Fitting an antibody to a response regulator transcription factor

A surface rich in arginine and lysine poses a double chemical problem: these side chains end in charges that are costly to bury, yet their long stems are largely nonpolar. The target here, a response regulator transcription factor from Actinomycetes (possibly one domain of it), presented such a site to an antibody Fv. Each mutation's effect was inferred from a modelled interface, so structures and outcomes alike were computed, not measured.

Target sequence: MEVVHLTRTELLVLRELTTGQTLAKVAGTTFTSVNTIKTHVRSIYRKLGVGSRAEAIARARELRLLK

Starting antibody: VH: EVQLVESGGGVVQPGGSLRLSCAASGFTLSSYDMHWVRQAPGKGLEWVSVIEGGTGRTYYADSVKGRFSISRDDSKNSLYLQMNSLRTEDTALYYCAKEDDLDDEEDGDFFFAMDVWGQGTTVTVSS VL: QSVLTQPPSASGTPGQRVTISCSGSSSNFGSSGVNWYQQLPGTAPKLLIYSNNKRPSGVPDRFSGSKSGTSASLAISGLQSEDEADYYCAALMSGGGYVFGGGTKLTVL

Antibody residues carry the prefix H: (heavy chain) or L: (light chain) and are numbered sequentially along each chain. Target residues have no prefix. Each variant was built on and compared with the baseline, the best design up to that point. At the start, H:Asp33, H:Glu52 and H:Glu99 formed salt bridges with Arg46, while the third heavy-chain loop, CDR-H3, lay against Lys38, Val41, Arg42 and Tyr45.

Isoleucine in place of H:Val50, in CDR-H2, was predicted to be deleterious. Both side chains rested against Arg46, but L:Gly96 lost its backbone hydrogen bond to that arginine. The extra carbon may have crowded the site.

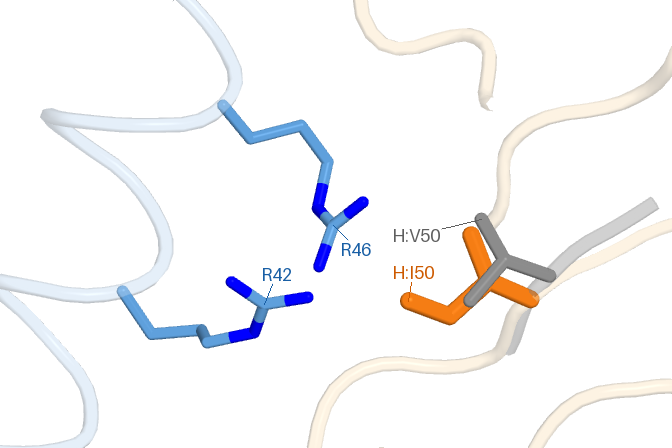
Isoleucine (orange) in place of H:Val50 (gray), with target residues Arg42 and Arg46 (blue). Dashes in these pictures mark polar contacts in a single prediction; some don't hold up in repeat predictions, and the text doesn't count them.

Phenylalanine in place of H:Asp103, in CDR-H3, was predicted to be beneficial and entered the baseline. Neither residue touched the target consistently, so direct contact did not explain the gain. Elsewhere, H:Asp109 traded contacts with Tyr45 and Ser52 for a salt bridge to Arg53, and the H:Ser31 backbone bonded to Arg42, suggesting an indirect effect on loop shape.

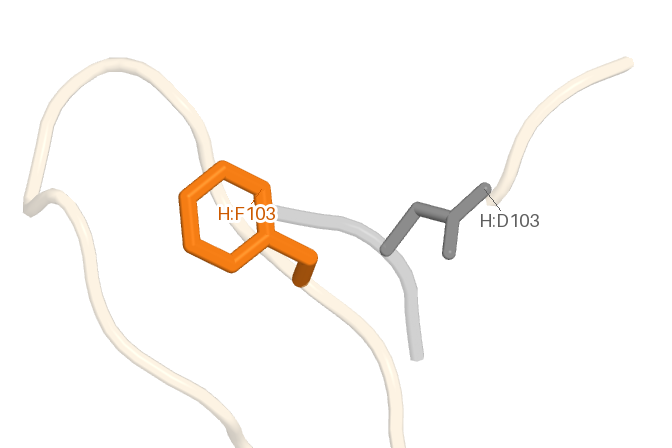
Phenylalanine in place of H:Asp103, with no target residue near enough to draw.

Asparagine in place of H:Asp101, in CDR-H3, was computed to be strongly unfavorable. The aspartate had formed a salt bridge with Lys38, which a neutral amide cannot do. That loss was a plausible cause, but the variant's placement was too uncertain for its contacts to be read.

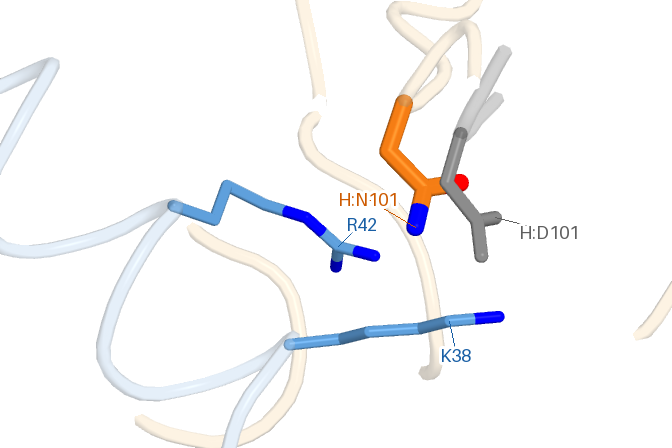
Asparagine in place of H:Asp101, with Lys38 and Arg42.

Isoleucine in place of L:Ser94, in CDR-L3, gave a poorer predicted binder. A hydrogen bond to Glu2 gave way to nonpolar contacts with Val4, Leu48 and Leu63. Meanwhile, CDR-H3 lost packing against Lys38 and Val41 and its salt bridge to Arg53, which may have outweighed the local gain.

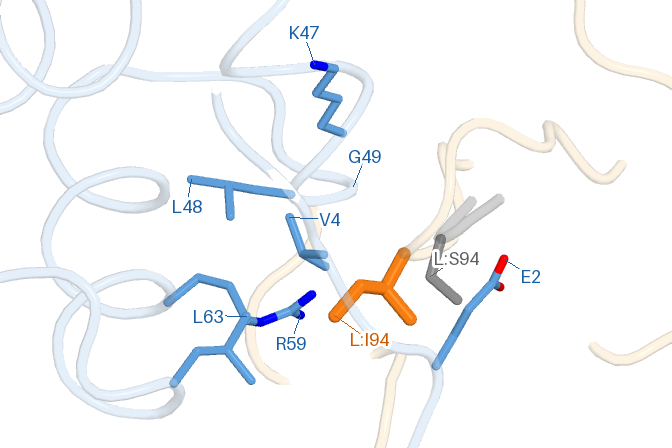
Isoleucine in place of L:Ser94, near Glu2, Val4, Leu48 and Leu63.

Leucine in place of H:Phe112, in CDR-H3, was predicted to be strongly deleterious. The ring had spanned Val41, Arg42 and Tyr45, whereas leucine missed Val41. Salt bridges from H:Glu52 to Arg46 and from H:Asp101 to Lys38 also disappeared, suggesting that the broad ring helped position other parts of the interface.

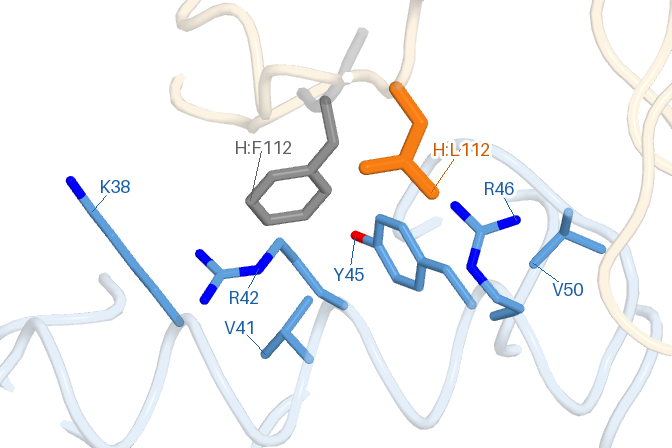
Leucine in place of H:Phe112, beside Val41, Arg42 and Tyr45.

Serine in place of H:Arg57 and histidine in place of H:Tyr59, both in CDR-H2, with histidine in place of L:Gly96 in CDR-L3, gave a far poorer predicted binder. The arginine had paired with Glu10 and hydrogen-bonded to Ser43, while the tyrosine and glycine had contacted Arg46. No reliable arrangement of the complex emerged, and no single mutation could be blamed.

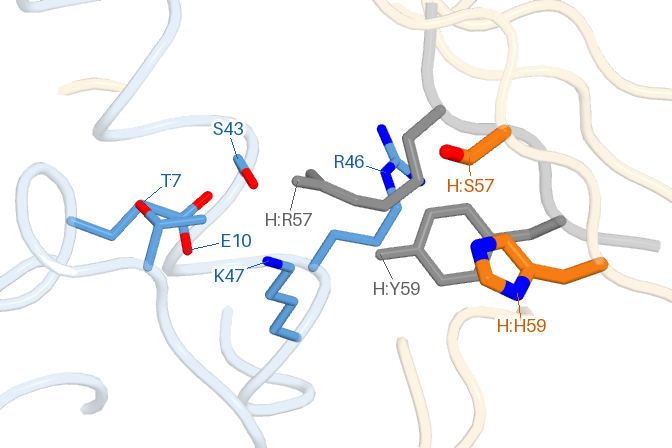
Serine in place of H:Arg57 and histidine in place of H:Tyr59, with Glu10, Ser43 and Arg46.

Asparagine in place of H:Asp101, valine in place of H:Phe110 in CDR-H3, and isoleucine in place of L:Ser94 were together computed to be favorable, and all were carried forward. The antibody settled into a different position. H:Phe110 had lain against Leu23 and Lys38, but the smaller valine met Arg42 and Tyr45 and made a backbone hydrogen bond with Gly51. H:Asn101 left Lys38, H:Glu99 gained a salt bridge to Arg42, and L:Ile94 covered the patch around Val4 and Leu48.

The asparagine and isoleucine had each been predicted to be deleterious alone, so their effects depended on context. The valine may have permitted the new fit, but it was never tested by itself.

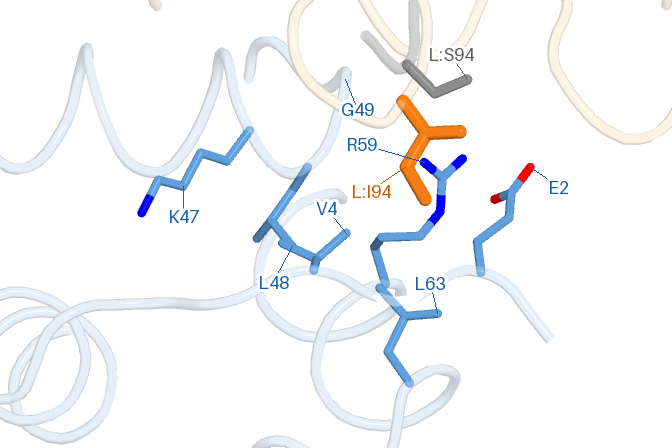
Isoleucine in place of L:Ser94, with Glu2, Val4, Leu48, Arg59 and Leu63.

Lysine in place of H:Gly54, in CDR-H2, and leucine in place of H:Gly108, in CDR-H3, gave a better predicted binder, which became the baseline. Both glycines had only grazed the target. Lysine now lay against Thr39, while leucine reached Leu23 and Arg53 and bonded through its backbone to Tyr45. Filling unused space probably helped, although the two contributions could not be separated.

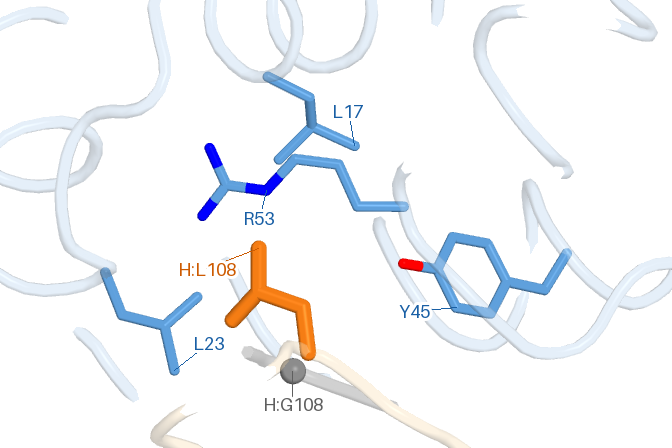
Leucine in place of H:Gly108, with Leu17, Leu23, Tyr45 and Arg53.

Alanine in place of H:Val50, glutamate in place of L:Ile94 and arginine in place of L:Gly95 were predicted to be neutral together, leaving the baseline unchanged. Alanine lost a marginal contact with Arg46. In CDR-L3, glutamate gave up the Val4 and Leu48 patch for a salt bridge with Arg59, while arginine paired with Glu2 and touched Val4. The new charge pairs may have offset the lost packing.

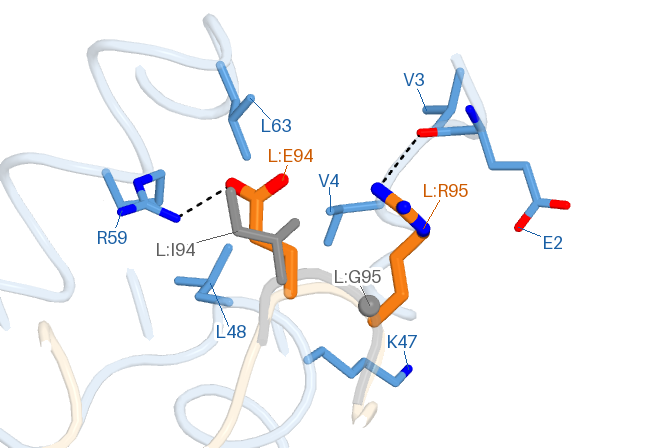
Glutamate in place of L:Ile94 and arginine in place of L:Gly95, near Glu2, Val4 and Arg59.

Proline in place of H:Arg57, with leucine in place of H:Glu105 and aspartate in place of H:Leu108 in CDR-H3, was computed to be unfavorable. Proline and the new leucine made no lasting contacts, so the salt bridges to Glu10 and Lys38 were gone. Aspartate paired with Arg53 and still touched Leu23, but this apparently did not compensate.

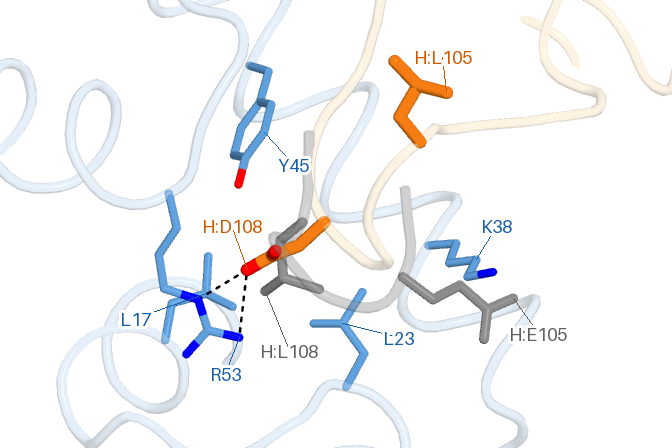
Aspartate in place of H:Leu108 and leucine in place of H:Glu105, with Leu23, Lys38 and Arg53.

Tryptophan in place of H:Phe111, in CDR-H3, was predicted to be neutral and was not kept. Phenylalanine had engaged Arg42 only through a backbone hydrogen bond, and tryptophan made no consistent contact. Neither ring lay on the target, which may explain the tolerance.

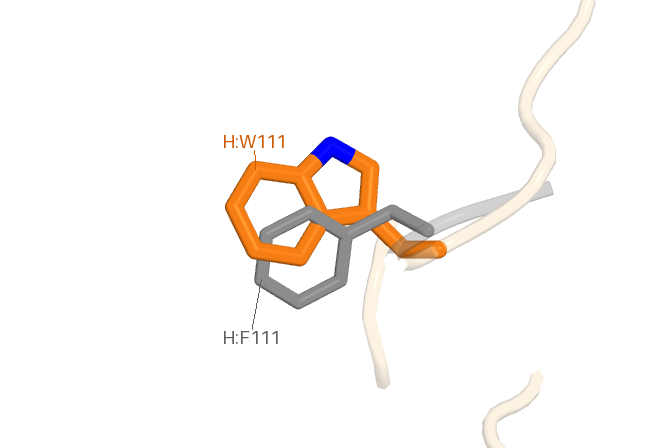
Tryptophan in place of H:Phe111, with no target residue within drawing range.

Aspartate in place of H:Glu105, with glycine in place of L:Ser31 in CDR-L1, was computed to be neutral, and the baseline stood. The shorter acid still paired with Lys38 and touched Leu23. Serine's hydrogen bond to Arg59 was replaced by a backbone bond with Gly51, apparently an even exchange.

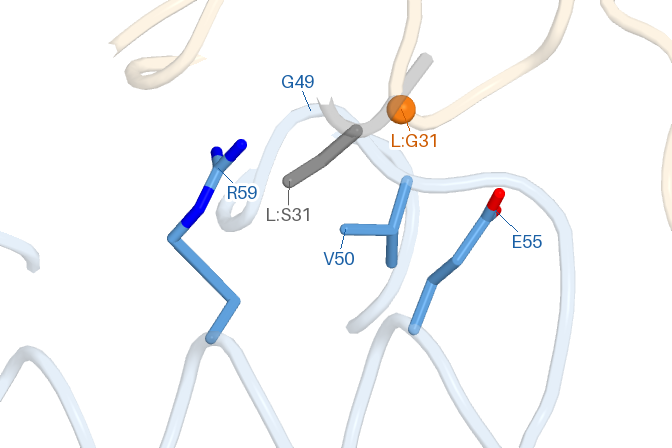
Glycine in place of L:Ser31, near Gly49, Glu55 and Arg59.

Serine in place of H:Asp100, in CDR-H3, was predicted to be neutral and was set aside. Both residues hydrogen-bonded to Arg42 through the backbone, so the side chain's charge probably mattered little here.

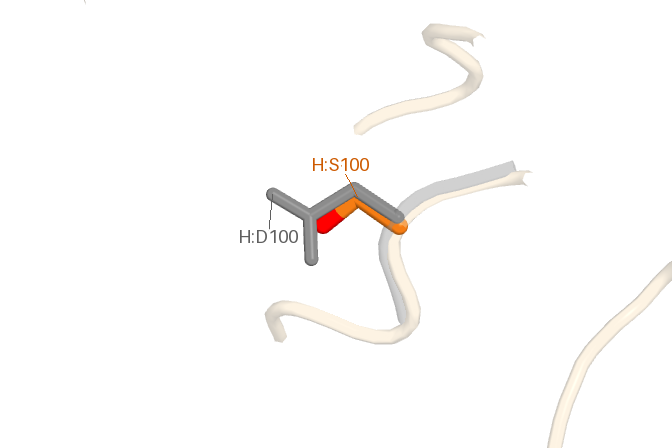
Serine in place of H:Asp100, with no target residue close enough to show.

Lysine in place of H:Arg57 and tyrosine in place of L:Ser31 gave a poorer predicted binder. Lysine kept the Glu10 salt bridge but no longer packed against Lys47, whose like charge remained close. Tyrosine spread across Glu55, Ala58, Arg59 and Glu62, where serine had bonded only to Arg59. However, CDR-H3 lost contacts with Lys38, Leu23 and Gly51, so accommodating these mutations may have loosened that loop's fit.

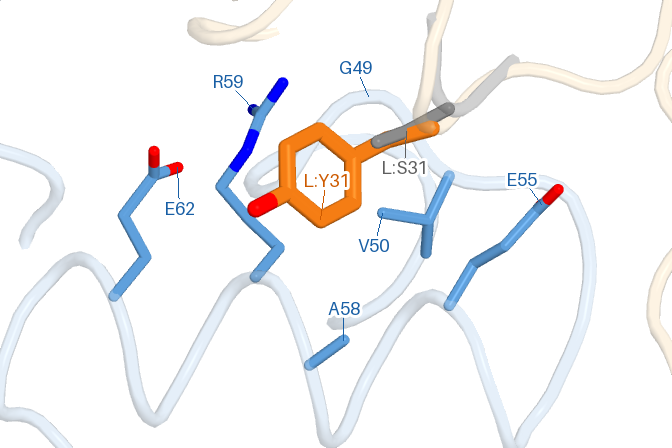
Tyrosine in place of L:Ser31, with Glu55, Ala58, Arg59 and Glu62.

Tyrosine in place of H:His35, in CDR-H1, and phenylalanine in place of H:Asp107, in CDR-H3, were computed to be neutral and were not retained. Tyrosine turned a glancing contact with Arg46 into a hydrogen bond, while phenylalanine, like aspartate, only brushed Arg53. Contacts around Arg42 were both gained and lost, with no evident net benefit.

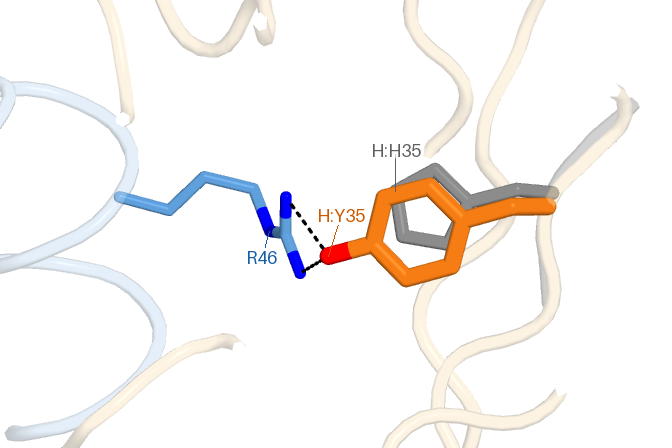
Tyrosine in place of H:His35, beside Arg46.

Arginine in place of H:Asp33 in CDR-H1, serine in place of H:Thr55 in CDR-H2 and tyrosine in place of H:Phe112 were predicted to be strongly deleterious. Aspartate had paired with both Arg42 and Arg46, and arginine put a positive charge beside them. Serine lost faint contacts with Thr39 and Ser43, and tyrosine left Arg42 and Tyr45 for the target's Val50. Repulsion was a likely contributor, though this variant did not isolate it.

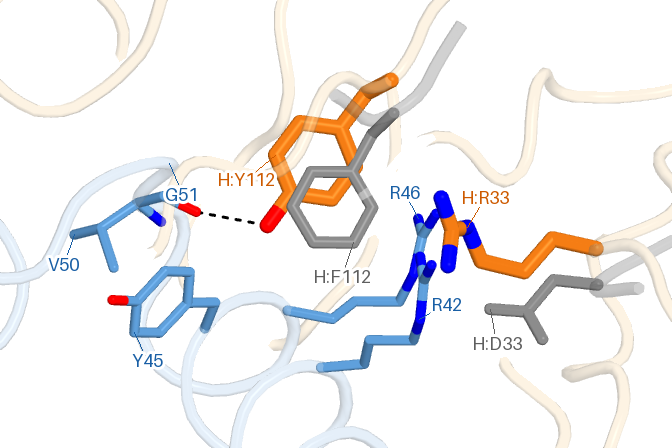
Tyrosine in place of H:Phe112 and arginine in place of H:Asp33, with Arg42, Tyr45 and Arg46.

The best design overall carried H:Lys54, H:Asn101, H:Phe103, H:Leu108, H:Val110 and L:Ile94. It was a far better predicted binder than the starting antibody, with a confidently modelled interface. H:Phe103, which had no consistent contact when introduced, now rested against Leu23, Lys38 and Val41.

Final antibody: VH: EVQLVESGGGVVQPGGSLRLSCAASGFTLSSYDMHWVRQAPGKGLEWVSVIEGKTGRTYYADSVKGRFSISRDDSKNSLYLQMNSLRTEDTALYYCAKEDNLFDEEDLDVFFAMDVWGQGTTVTVSS VL: QSVLTQPPSASGTPGQRVTISCSGSSSNFGSSGVNWYQQLPGTAPKLLIYSNNKRPSGVPDRFSGSKSGTSASLAISGLQSEDEADYYCAALMIGGGYVFGGGTKLTVL

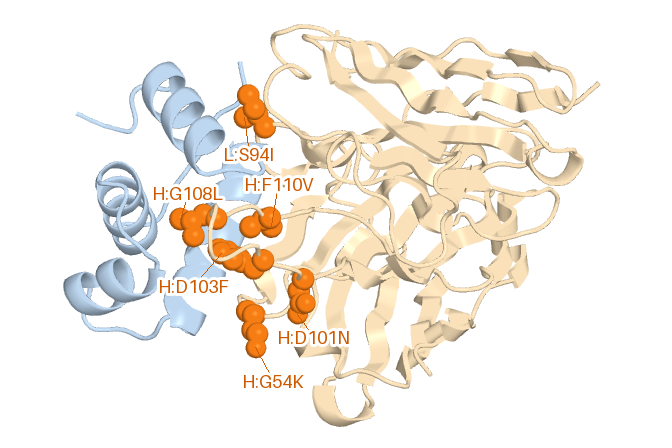
The whole final complex, with the target pale blue, the antibody pale orange and the mutated side chains as orange spheres.

The predictions favored a binder that met Arg42 and Arg46 with both charge and packing. The acids H:Asp33, H:Glu52 and H:Glu99 supplied the salt bridges, while H:Tyr59, L:Leu92 and H:Phe112 supplied surfaces to lie against. Around this center, the favored design placed nonpolar side chains near Leu23 (H:Phe103 and H:Leu108), on Tyr45 (H:Val110) and on Val4 and Leu48 (L:Ile94, favored only in combination). It also kept H:Arg57 opposite Glu10 and an acid, H:Glu105, opposite Lys38.

The predictions argued against shrinking H:Phe112 to leucine, enlarging H:Val50 to isoleucine, or neutralizing H:Asp101 on its own while it paired with Lys38. Less directly, they disfavored a positive charge in place of H:Asp33 and any of the tested replacements for H:Arg57, all seen only alongside other mutations. Added contacts at the rim did not by themselves improve predicted binding, so each was best judged by what happened across the whole interface.